Designing a minibinder against the sulfur carrier protein ThiS

A valine in a surface loop, with an aspartate beside it, marks this site on ThiS, a sulfur carrier protein from Bacteroidota. The binder is a helical miniprotein of 73 residues. All structures and binding outcomes here come from computation, and none has been measured.

Target sequence: MQAFDNTDTGEHITVHVNDQIHRVQSGYSVSDLIRQLSLEARQGIALAVNSDVIPLSDWNRTLLNDRDHILIIHATQGG

Starting binder: SKNERRVLRMVARKHSKRIASIMEEKGGPSPPAIMEVARELSKEYGLSAMGLFFALIEAGEENIERRKRGEPQ

Predicted starting complex, target first:
Amino acid sequence: MQAFDNTDTGEHITVHVNDQIHRVQSGYSVSDLIRQLSLEARQGIALAVNSDVIPLSDWNRTLLNDRDHILIIHATQGG
Amino acid sequence: SKNERRVLRMVARKHSKRIASIMEEKGGPSPPAIMEVARELSKEYGLSAMGLFFALIEAGEENIERRKRGEPQ
């Protein structure tokens, strides 16, 4: 009941990021996830949701769903 | 990396018909034309342009092979 407070749309969902469990607010976008992981400034990051690779320009409008599987790729080749 | 290669293939396969068409029009893999696509997708997705280049060639060849065998695209 406690965790549970459903006073608005602030519920949390569970997603998998590189096979690790993460909890995020319901309604989070891919951009919100990247910000939560402190990755927003890194070049050479690619991301897939459920085997669908999301273009960078779509990150801010691609919403996460409960139990989504997210794969983050760091394509930095050392310059 | 294995995950990077997997993601490269995912993107490249979405464009396999486009690449197959380039290959057929040019009479084979056309490195400049395919690299141009790879650079475009690299900017769009944040992936390695060289990685995409090779993955696109693979995907285009797979598409052509399926078509020659009469398989649905």
């Amino acid at each position: 009941m406690q965790a549970f407070d459903n006073t608005d749309t602030g519920e949390h969902i569970t997603v998998h990021v590189n096979d690790q469990i993460h909890r995020v607010q319901s309604g989070y976008s891919v951009s919100d996830l990247i910000r939560q992981l402190s990755l927003e400034a890194r070049q050479g990051i690619a991301l897939a949701v459920n085997s669908d690779v999301i273009p960078l320009s779509d990150w801010n409008r691609t919403l996460l769903n409960d139990r989504d599987h997210i794969l983050i790729i760091h394509a930095t080749q050392g310059g | 990396s294995k995950n990077e290669r997997r993601v490269l293939r995912m993107v490249a396969r979405k464009h396999s018909k486009r690449i197959a068409s380039i290959m057929e029009e040019k009479g084979g893999p056309s490195p400049p034309a395919i690299m141009e696509v790879a650079r475009e997708l690299s900017k769009e997705y944040g992936l390695s342009a060289m990685g995409l280049f090779f993955a696109l060639i693979e995907a285009g060849e797979e598409n052509i092979e399926r078509r020659k065998r009469g398989e649905p695209q």

That valine is the target's Val53, and the binder's Val7, Met10, Val11 and Tyr45 gather around it. The binder's first helix also reaches the target's Leu71 and Ile73 and pairs Lys14 with the target's Asp52, while the end of its second helix lies along the target's Ile54, Pro55 and Leu56. Each step changes the binder and is compared with the baseline, the best design so far.

1. What happens when Val11Ile, Glu44Ser and Tyr45Phe are made together? The calculation strongly disfavors them. In the baseline, Val11 touches the target's Val53, Glu44 meets Pro55 and forms a backbone hydrogen bond with Leu56, and Tyr45 covers Val53 through Pro55. The variant has no reliable placement on the target, and the loss cannot be assigned to any one change.

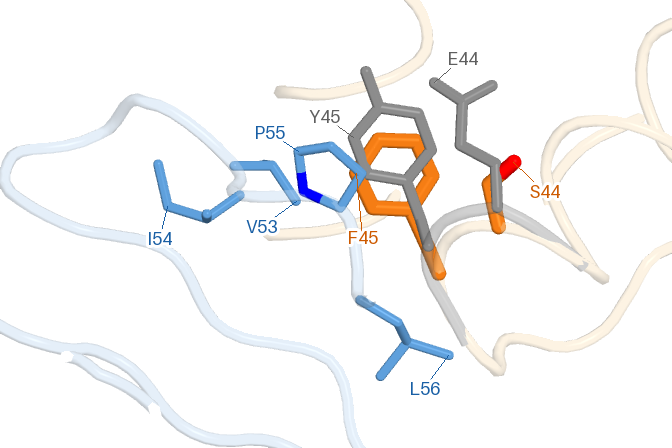
Tyr45Phe and Glu44Ser near the target's Val53, Ile54, Pro55 and Leu56, with old side chains gray, new ones orange and target residues blue. In every panel, a dashed line is a polar contact in that particular model; the text counts only contacts that most of the models share.

2. How does Val11Leu, in the first helix, fare? It is disfavored. Leucine rests against the target's Val53 just as valine does, offering a slightly longer hydrocarbon to the same partner. The contacts do not explain the drop, and Val11 stays.

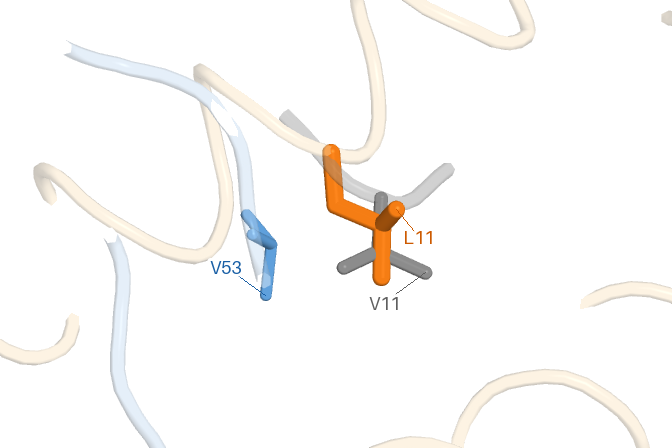
Val11Leu beside the target's Val53.

3. What does Ser30Val do in the second helix? The calculation favors it, and it enters the baseline. Neither the small polar serine nor the nonpolar valine has a lasting contact with the target. Any benefit is presumably indirect, perhaps through the binder's own fold.

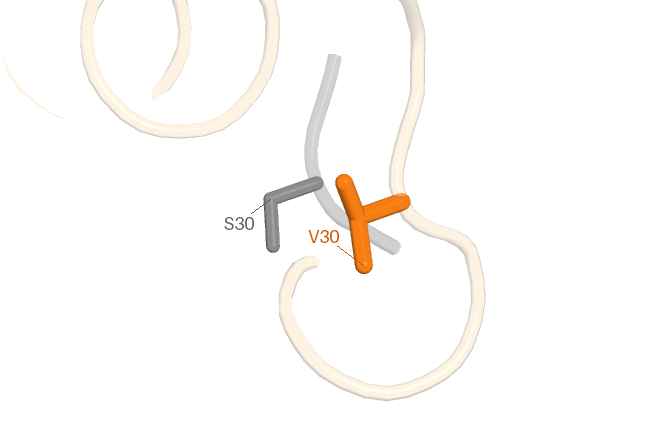
Ser30Val, with no target residue near enough to be drawn.

4. How do Pro29Phe, Arg39Lys and Met50Val fare as a set? They are heavily disfavored and are dropped. None of the original residues, in a loop, the second helix and the third helix respectively, holds a steady contact with the target, yet the complex becomes uncertain. Losing a rigid proline or altering helix packing might disturb the fold, but the changes are not separated.

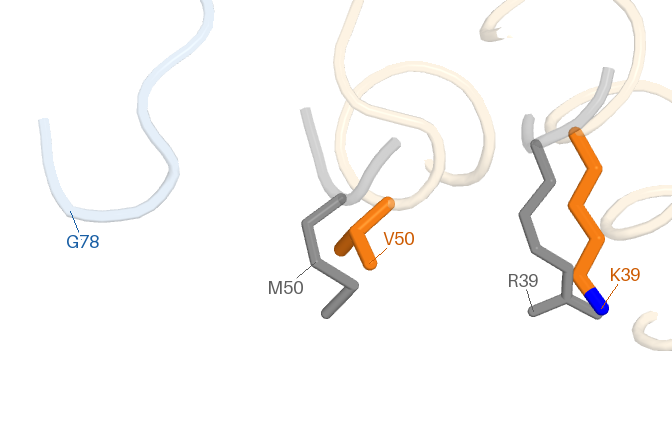
Met50Val and Arg39Lys, with the target's Gly78.

5. What comes of Glu4Leu, early in the first helix? The calculation disfavors it, so Glu4 remains. Both side chains lie against the target's Ile73, and the variant adds contacts from the binder's Asn3 to Ile73 and from its Glu44 to Pro55. Leucine looks like a natural partner for isoleucine, and these contacts do not account for the result.

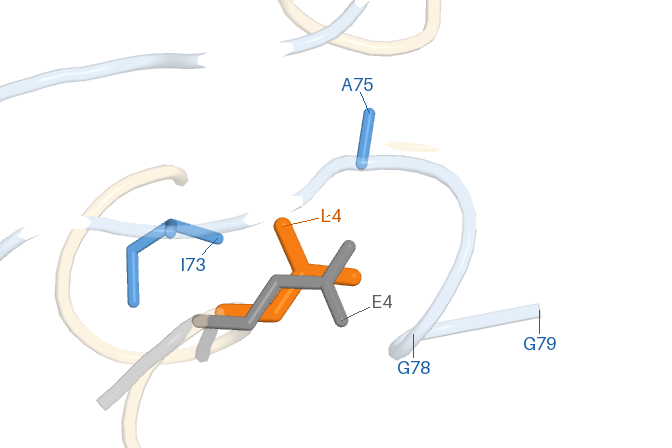
Glu4Leu near the target's Ile73, Ala75, Gly78 and Gly79.

6. How does Val11Ile do by itself? It is strongly disfavored. Valine sits against the target's Val53, whereas with isoleucine the model cannot place the binder with confidence. Isoleucine keeps valine's branch next to the backbone and adds a carbon, a shape that may fit poorly here. This change could be enough to explain step 1.

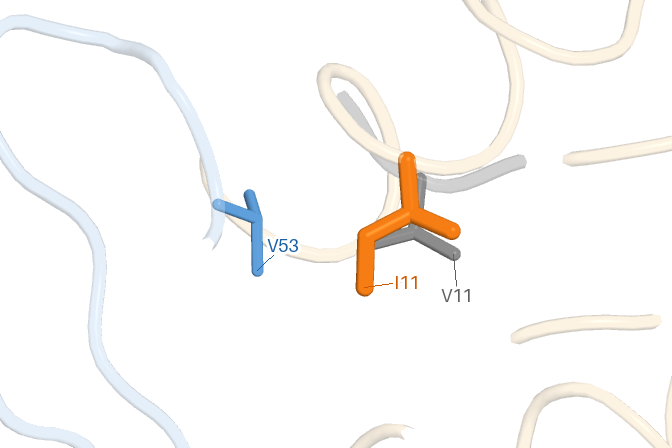
Val11Ile next to the target's Val53.

7. What about Leu47Ile, in the loop after the second helix? This is disfavored by a wide margin. The binder's leucine touches the target's Ala46, and its isomer leaves no dependable binding arrangement. Size and greasiness are essentially the same, so the shape of the side chain is the likely cause.

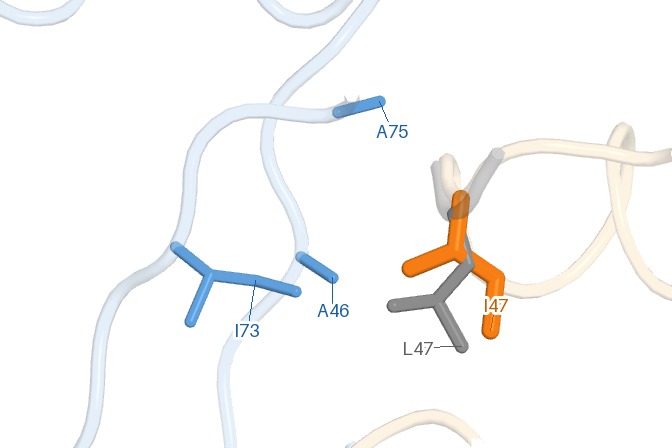
Leu47Ile near the target's Ala46, Ile73 and Ala75.

8. What is the effect of Lys43Ala in the second helix? The calculation is indifferent, and the baseline keeps lysine. Either residue only grazes the target's Leu56, which suggests that lysine's length and positive charge contribute little at this edge of the interface.

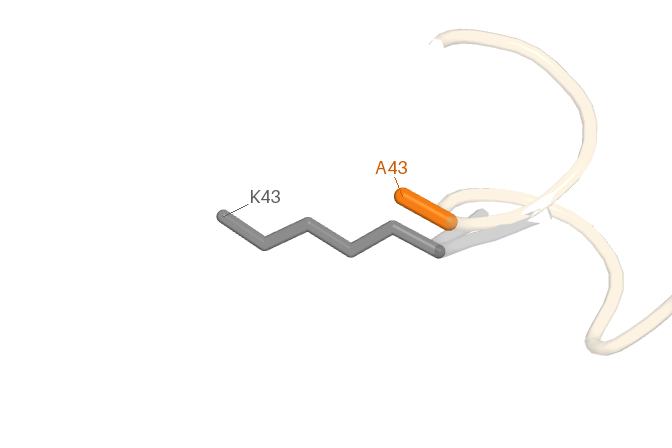
Lys43Ala, with no target residue within drawing range.

9. Where do Glu4Asp, Val7Ile and Tyr45His lead? The trio is sharply disfavored. In the baseline, Glu4 meets the target's Ile73, Val7 bridges Val53 and Ile73, and Tyr45 spans Val53 through Pro55. With a shorter acid, a bulkier branched residue and a smaller polar ring, the binder's position becomes doubtful. Any of them could be responsible.

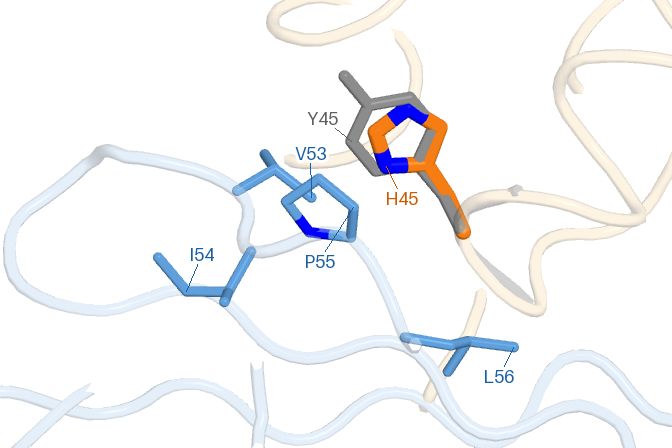
Tyr45His, with the variant laid onto the earlier design's pose, by the target's Val53, Ile54, Pro55 and Leu56.

10. How are Ser1Glu, Arg6Ser and Tyr45Asn received? The calculation strongly disfavors this set, and it is discarded. Ser1 has no regular partner on the target and Arg6 only brushes Leu71, while Tyr45 covers the nonpolar stretch from Val53 to Pro55. No trustworthy complex emerges. Trading that ring for a small amide is the natural suspect, though it is not tested alone.

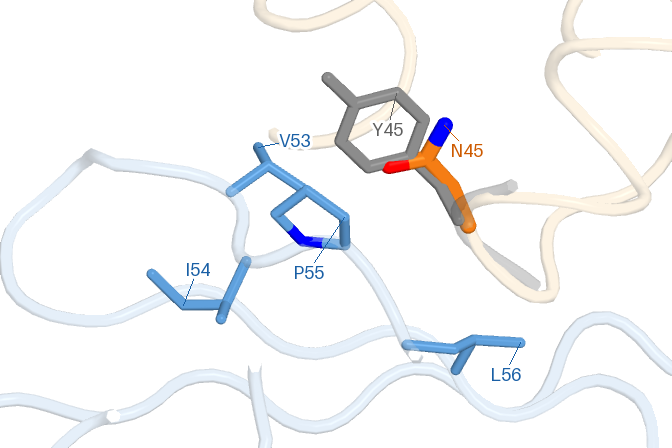
Tyr45Asn, with the variant overlaid on the earlier design's pose, near the target's Val53, Ile54, Pro55 and Leu56.

11. What does Tyr45Ile do as a single change? It is heavily disfavored. Tyrosine's contacts with the target's Val53, Ile54 and Pro55 give way to an unresolved interface. Being hydrophobic is apparently not enough here. Flat aromatic rings often stack well against proline, and a compact branched side chain cannot offer such a face.

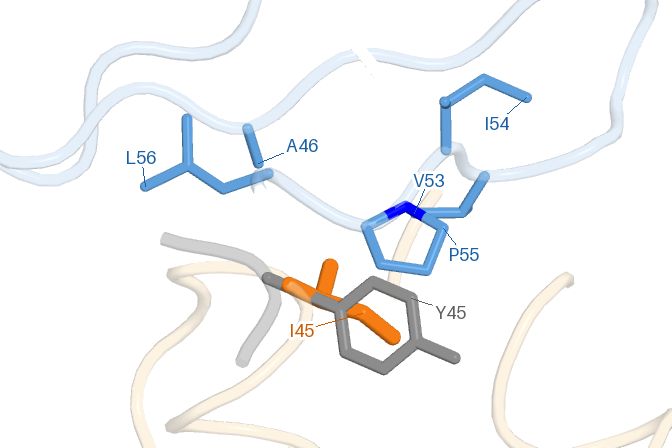
Tyr45Ile among the target's Ala46, Val53, Ile54, Pro55 and Leu56.

12. How does Val11Leu fare on the present baseline? It is favored and is carried forward. Leucine again takes over valine's contact with the target's Val53. The only sequence difference from step 2 is the binder's Val30, so the reversal may reflect that background or variability in the calculation. The contacts do not settle which.

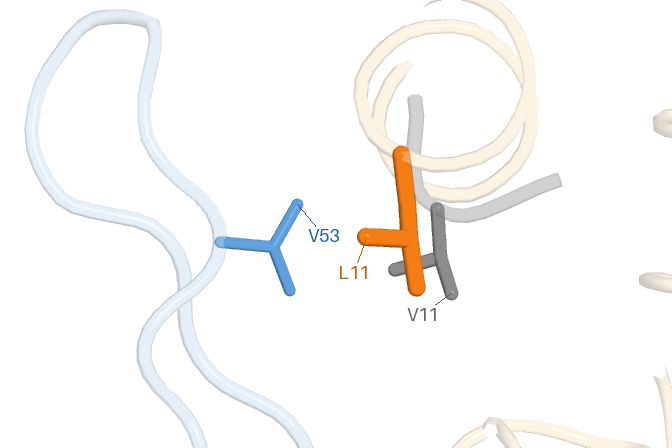
Val11Leu and the target's Val53.

13. What follows from Glu4Val? The calculation disfavors it, and it is set aside. Valine retains the contact with the target's Ile73, and the binder's Glu44 picks up Pro55. As in step 5, replacing the acid with a hydrocarbon is not sufficient, for reasons the contacts leave unclear.

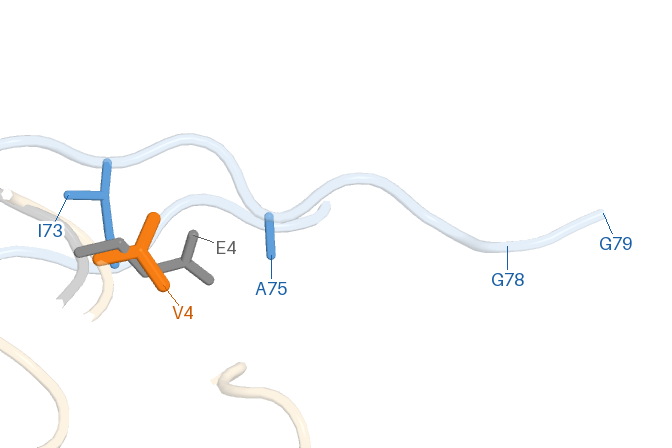
Glu4Val near the target's Ile73, Ala75, Gly78 and Gly79.

14. How does Lys14Arg, in the first helix, turn out? It is disfavored, and lysine stays. Lysine forms a salt bridge with the target's Asp52, whereas arginine hydrogen bonds to the backbone of Ser51 instead. The charge is the same, but the longer, broader side chain seems less suited to reaching the aspartate.

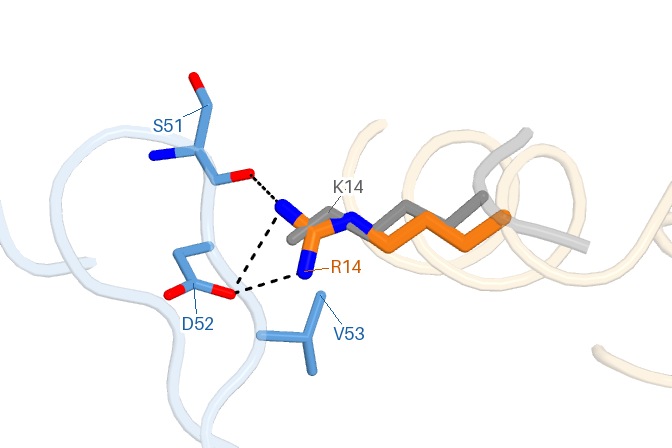
Lys14Arg by the target's Ser51, Asp52 and Val53.

15. What do Glu4Val, Leu47Thr and Ala49Val do together? The calculation favors the combination, and all three join the baseline. Val4 keeps the target's Ile73 and adds Gln77. Thr47 only skims Ala46 and Ala75, where leucine leaned on Ala46, and position 49 in the third helix has no steady contact either way. The binder's Arg6 now settles against Leu71, and its Ser48 against Ala75. The smaller threonine may let the loop reseat, but all that is clear is that Glu4Val, disfavored alone, is accepted in this company.

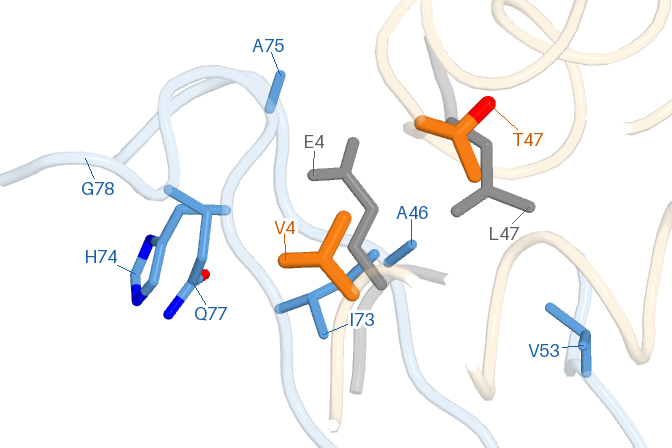
Glu4Val and Leu47Thr near the target's Ala46, Ile73, Ala75 and Gln77.

16. What is the result of Val7Met in the first helix? It is strongly disfavored. Methionine keeps valine's contacts with the target's Val53, Leu71 and Ile73 and extends to the target's Ala46, Leu47 and Ala48. The binder's Asn3 gains Leu71, but its Val4 loses Gln77. The longer side chain may wedge the helix out of position, so touching more of the target need not help.

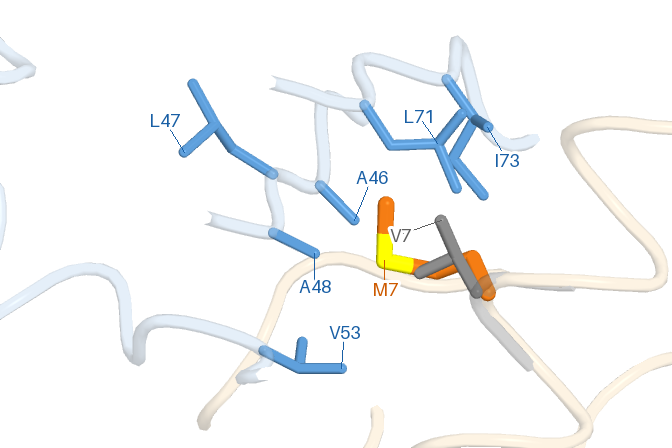
Val7Met among the target's Ala46, Leu47, Ala48, Val53, Leu71 and Ile73.

17. How do Ser1Tyr, Arg6Val and Glu44Asn perform? They are disfavored by a large margin, and none is kept. In the baseline, Ser1 has no steady partner, Arg6 lies against the target's Leu71, and Glu44 hydrogen bonds to Leu56 through the backbone. The variant cannot be confidently positioned. Asparagine could in principle keep a backbone bond, and valine lacks arginine's reach, but the cause remains open.

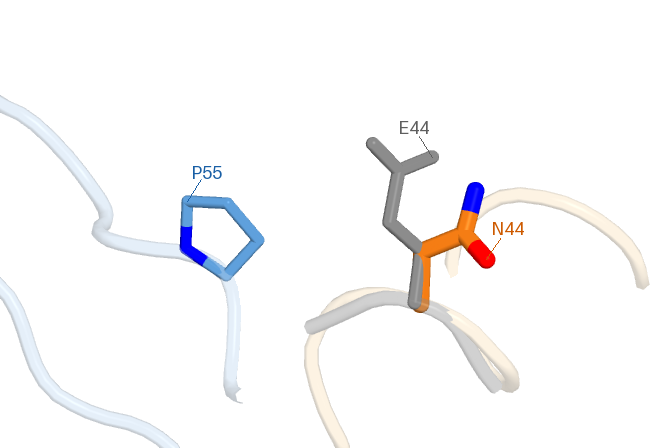
Glu44Asn beside the target's Pro55.

18. What happens with Val4Leu, Lys14Asp and Tyr45Phe? The calculation heavily disfavors them and yields no convincing complex. The baseline has Val4 against the target's Ile73 and Gln77, Lys14 paired with Asp52, and Tyr45 over Val53 through Pro55. An aspartate at position 14 would be expected to repel Asp52, although the other changes may contribute. Phenylalanine appears only in combinations, so the value of tyrosine's hydroxyl is unknown.

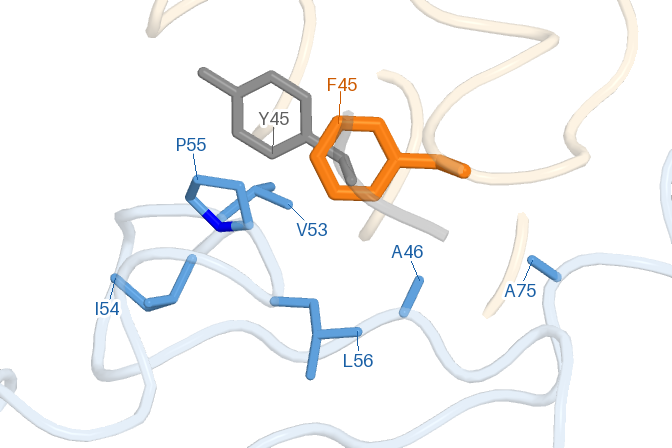
Tyr45Phe near the target's Ala46, Val53, Ile54, Pro55, Leu56 and Ala75.

19. What does Gly46Ser do in the loop after the second helix? It is strongly disfavored, and glycine remains. The binder's glycine lightly brushes the target's Gly44, Ile45, Ala46, Leu56 and Ala75. Serine presses against Gly44, and the binder's Val4 loses Gln77. There may be no room for a side chain, or the turn may need backbone angles that glycine adopts most easily.

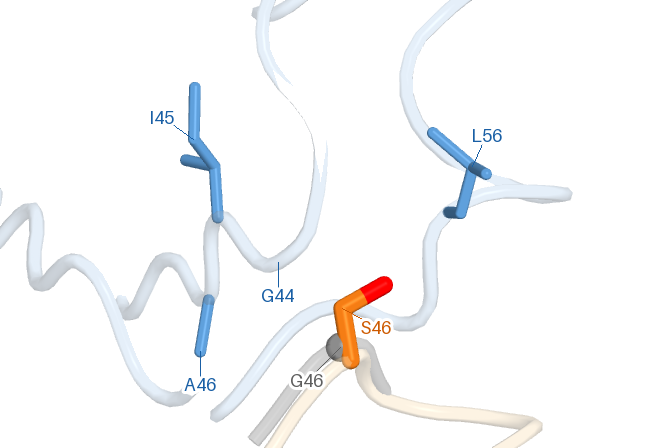
Gly46Ser by the target's Gly44, Ile45, Ala46 and Leu56.

The best design overall is the baseline from step 15, carrying Glu4Val, Val11Leu, Ser30Val, Leu47Thr and Ala49Val. The calculation strongly favors it over the start and models its interface with confidence.

Final binder: SKNVRRVLRMLARKHSKRIASIMEEKGGPVPPAIMEVARELSKEYGTSVMGLFFALIEAGEENIERRKRGEPQ

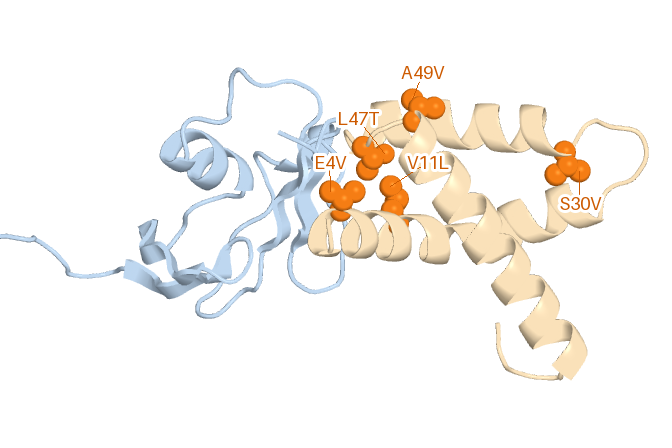
The whole final complex, with the target pale blue, the binder pale orange and side chains that differ from the start as orange spheres.

Against this target, the predictions favor closely fitted nonpolar side chains around Val53, Leu71 and Ile73. On the binder, that means a compact valine at position 7, tyrosine at 45 across the target's Val53 through Pro55, and leucine at 11 once Val30 is present. They also favor Lys14 opposite the target's Asp52 and glycine at binder position 46. The binder's Glu44 backbone bond to Leu56 persists, and its Arg6, Met10 and Ser48 meet the target's Leu71, Ser51 and Ala75 respectively. Val4 is favored when introduced with Thr47 and Val49, so those are best kept as a set.

The predictions argue against isoleucine at binder positions 11, 45 or 47, methionine at 7, arginine at 14, serine at 46, and a lone swap of Glu4 for leucine or valine. At this site they reward shape and fit more than added hydrophobic bulk.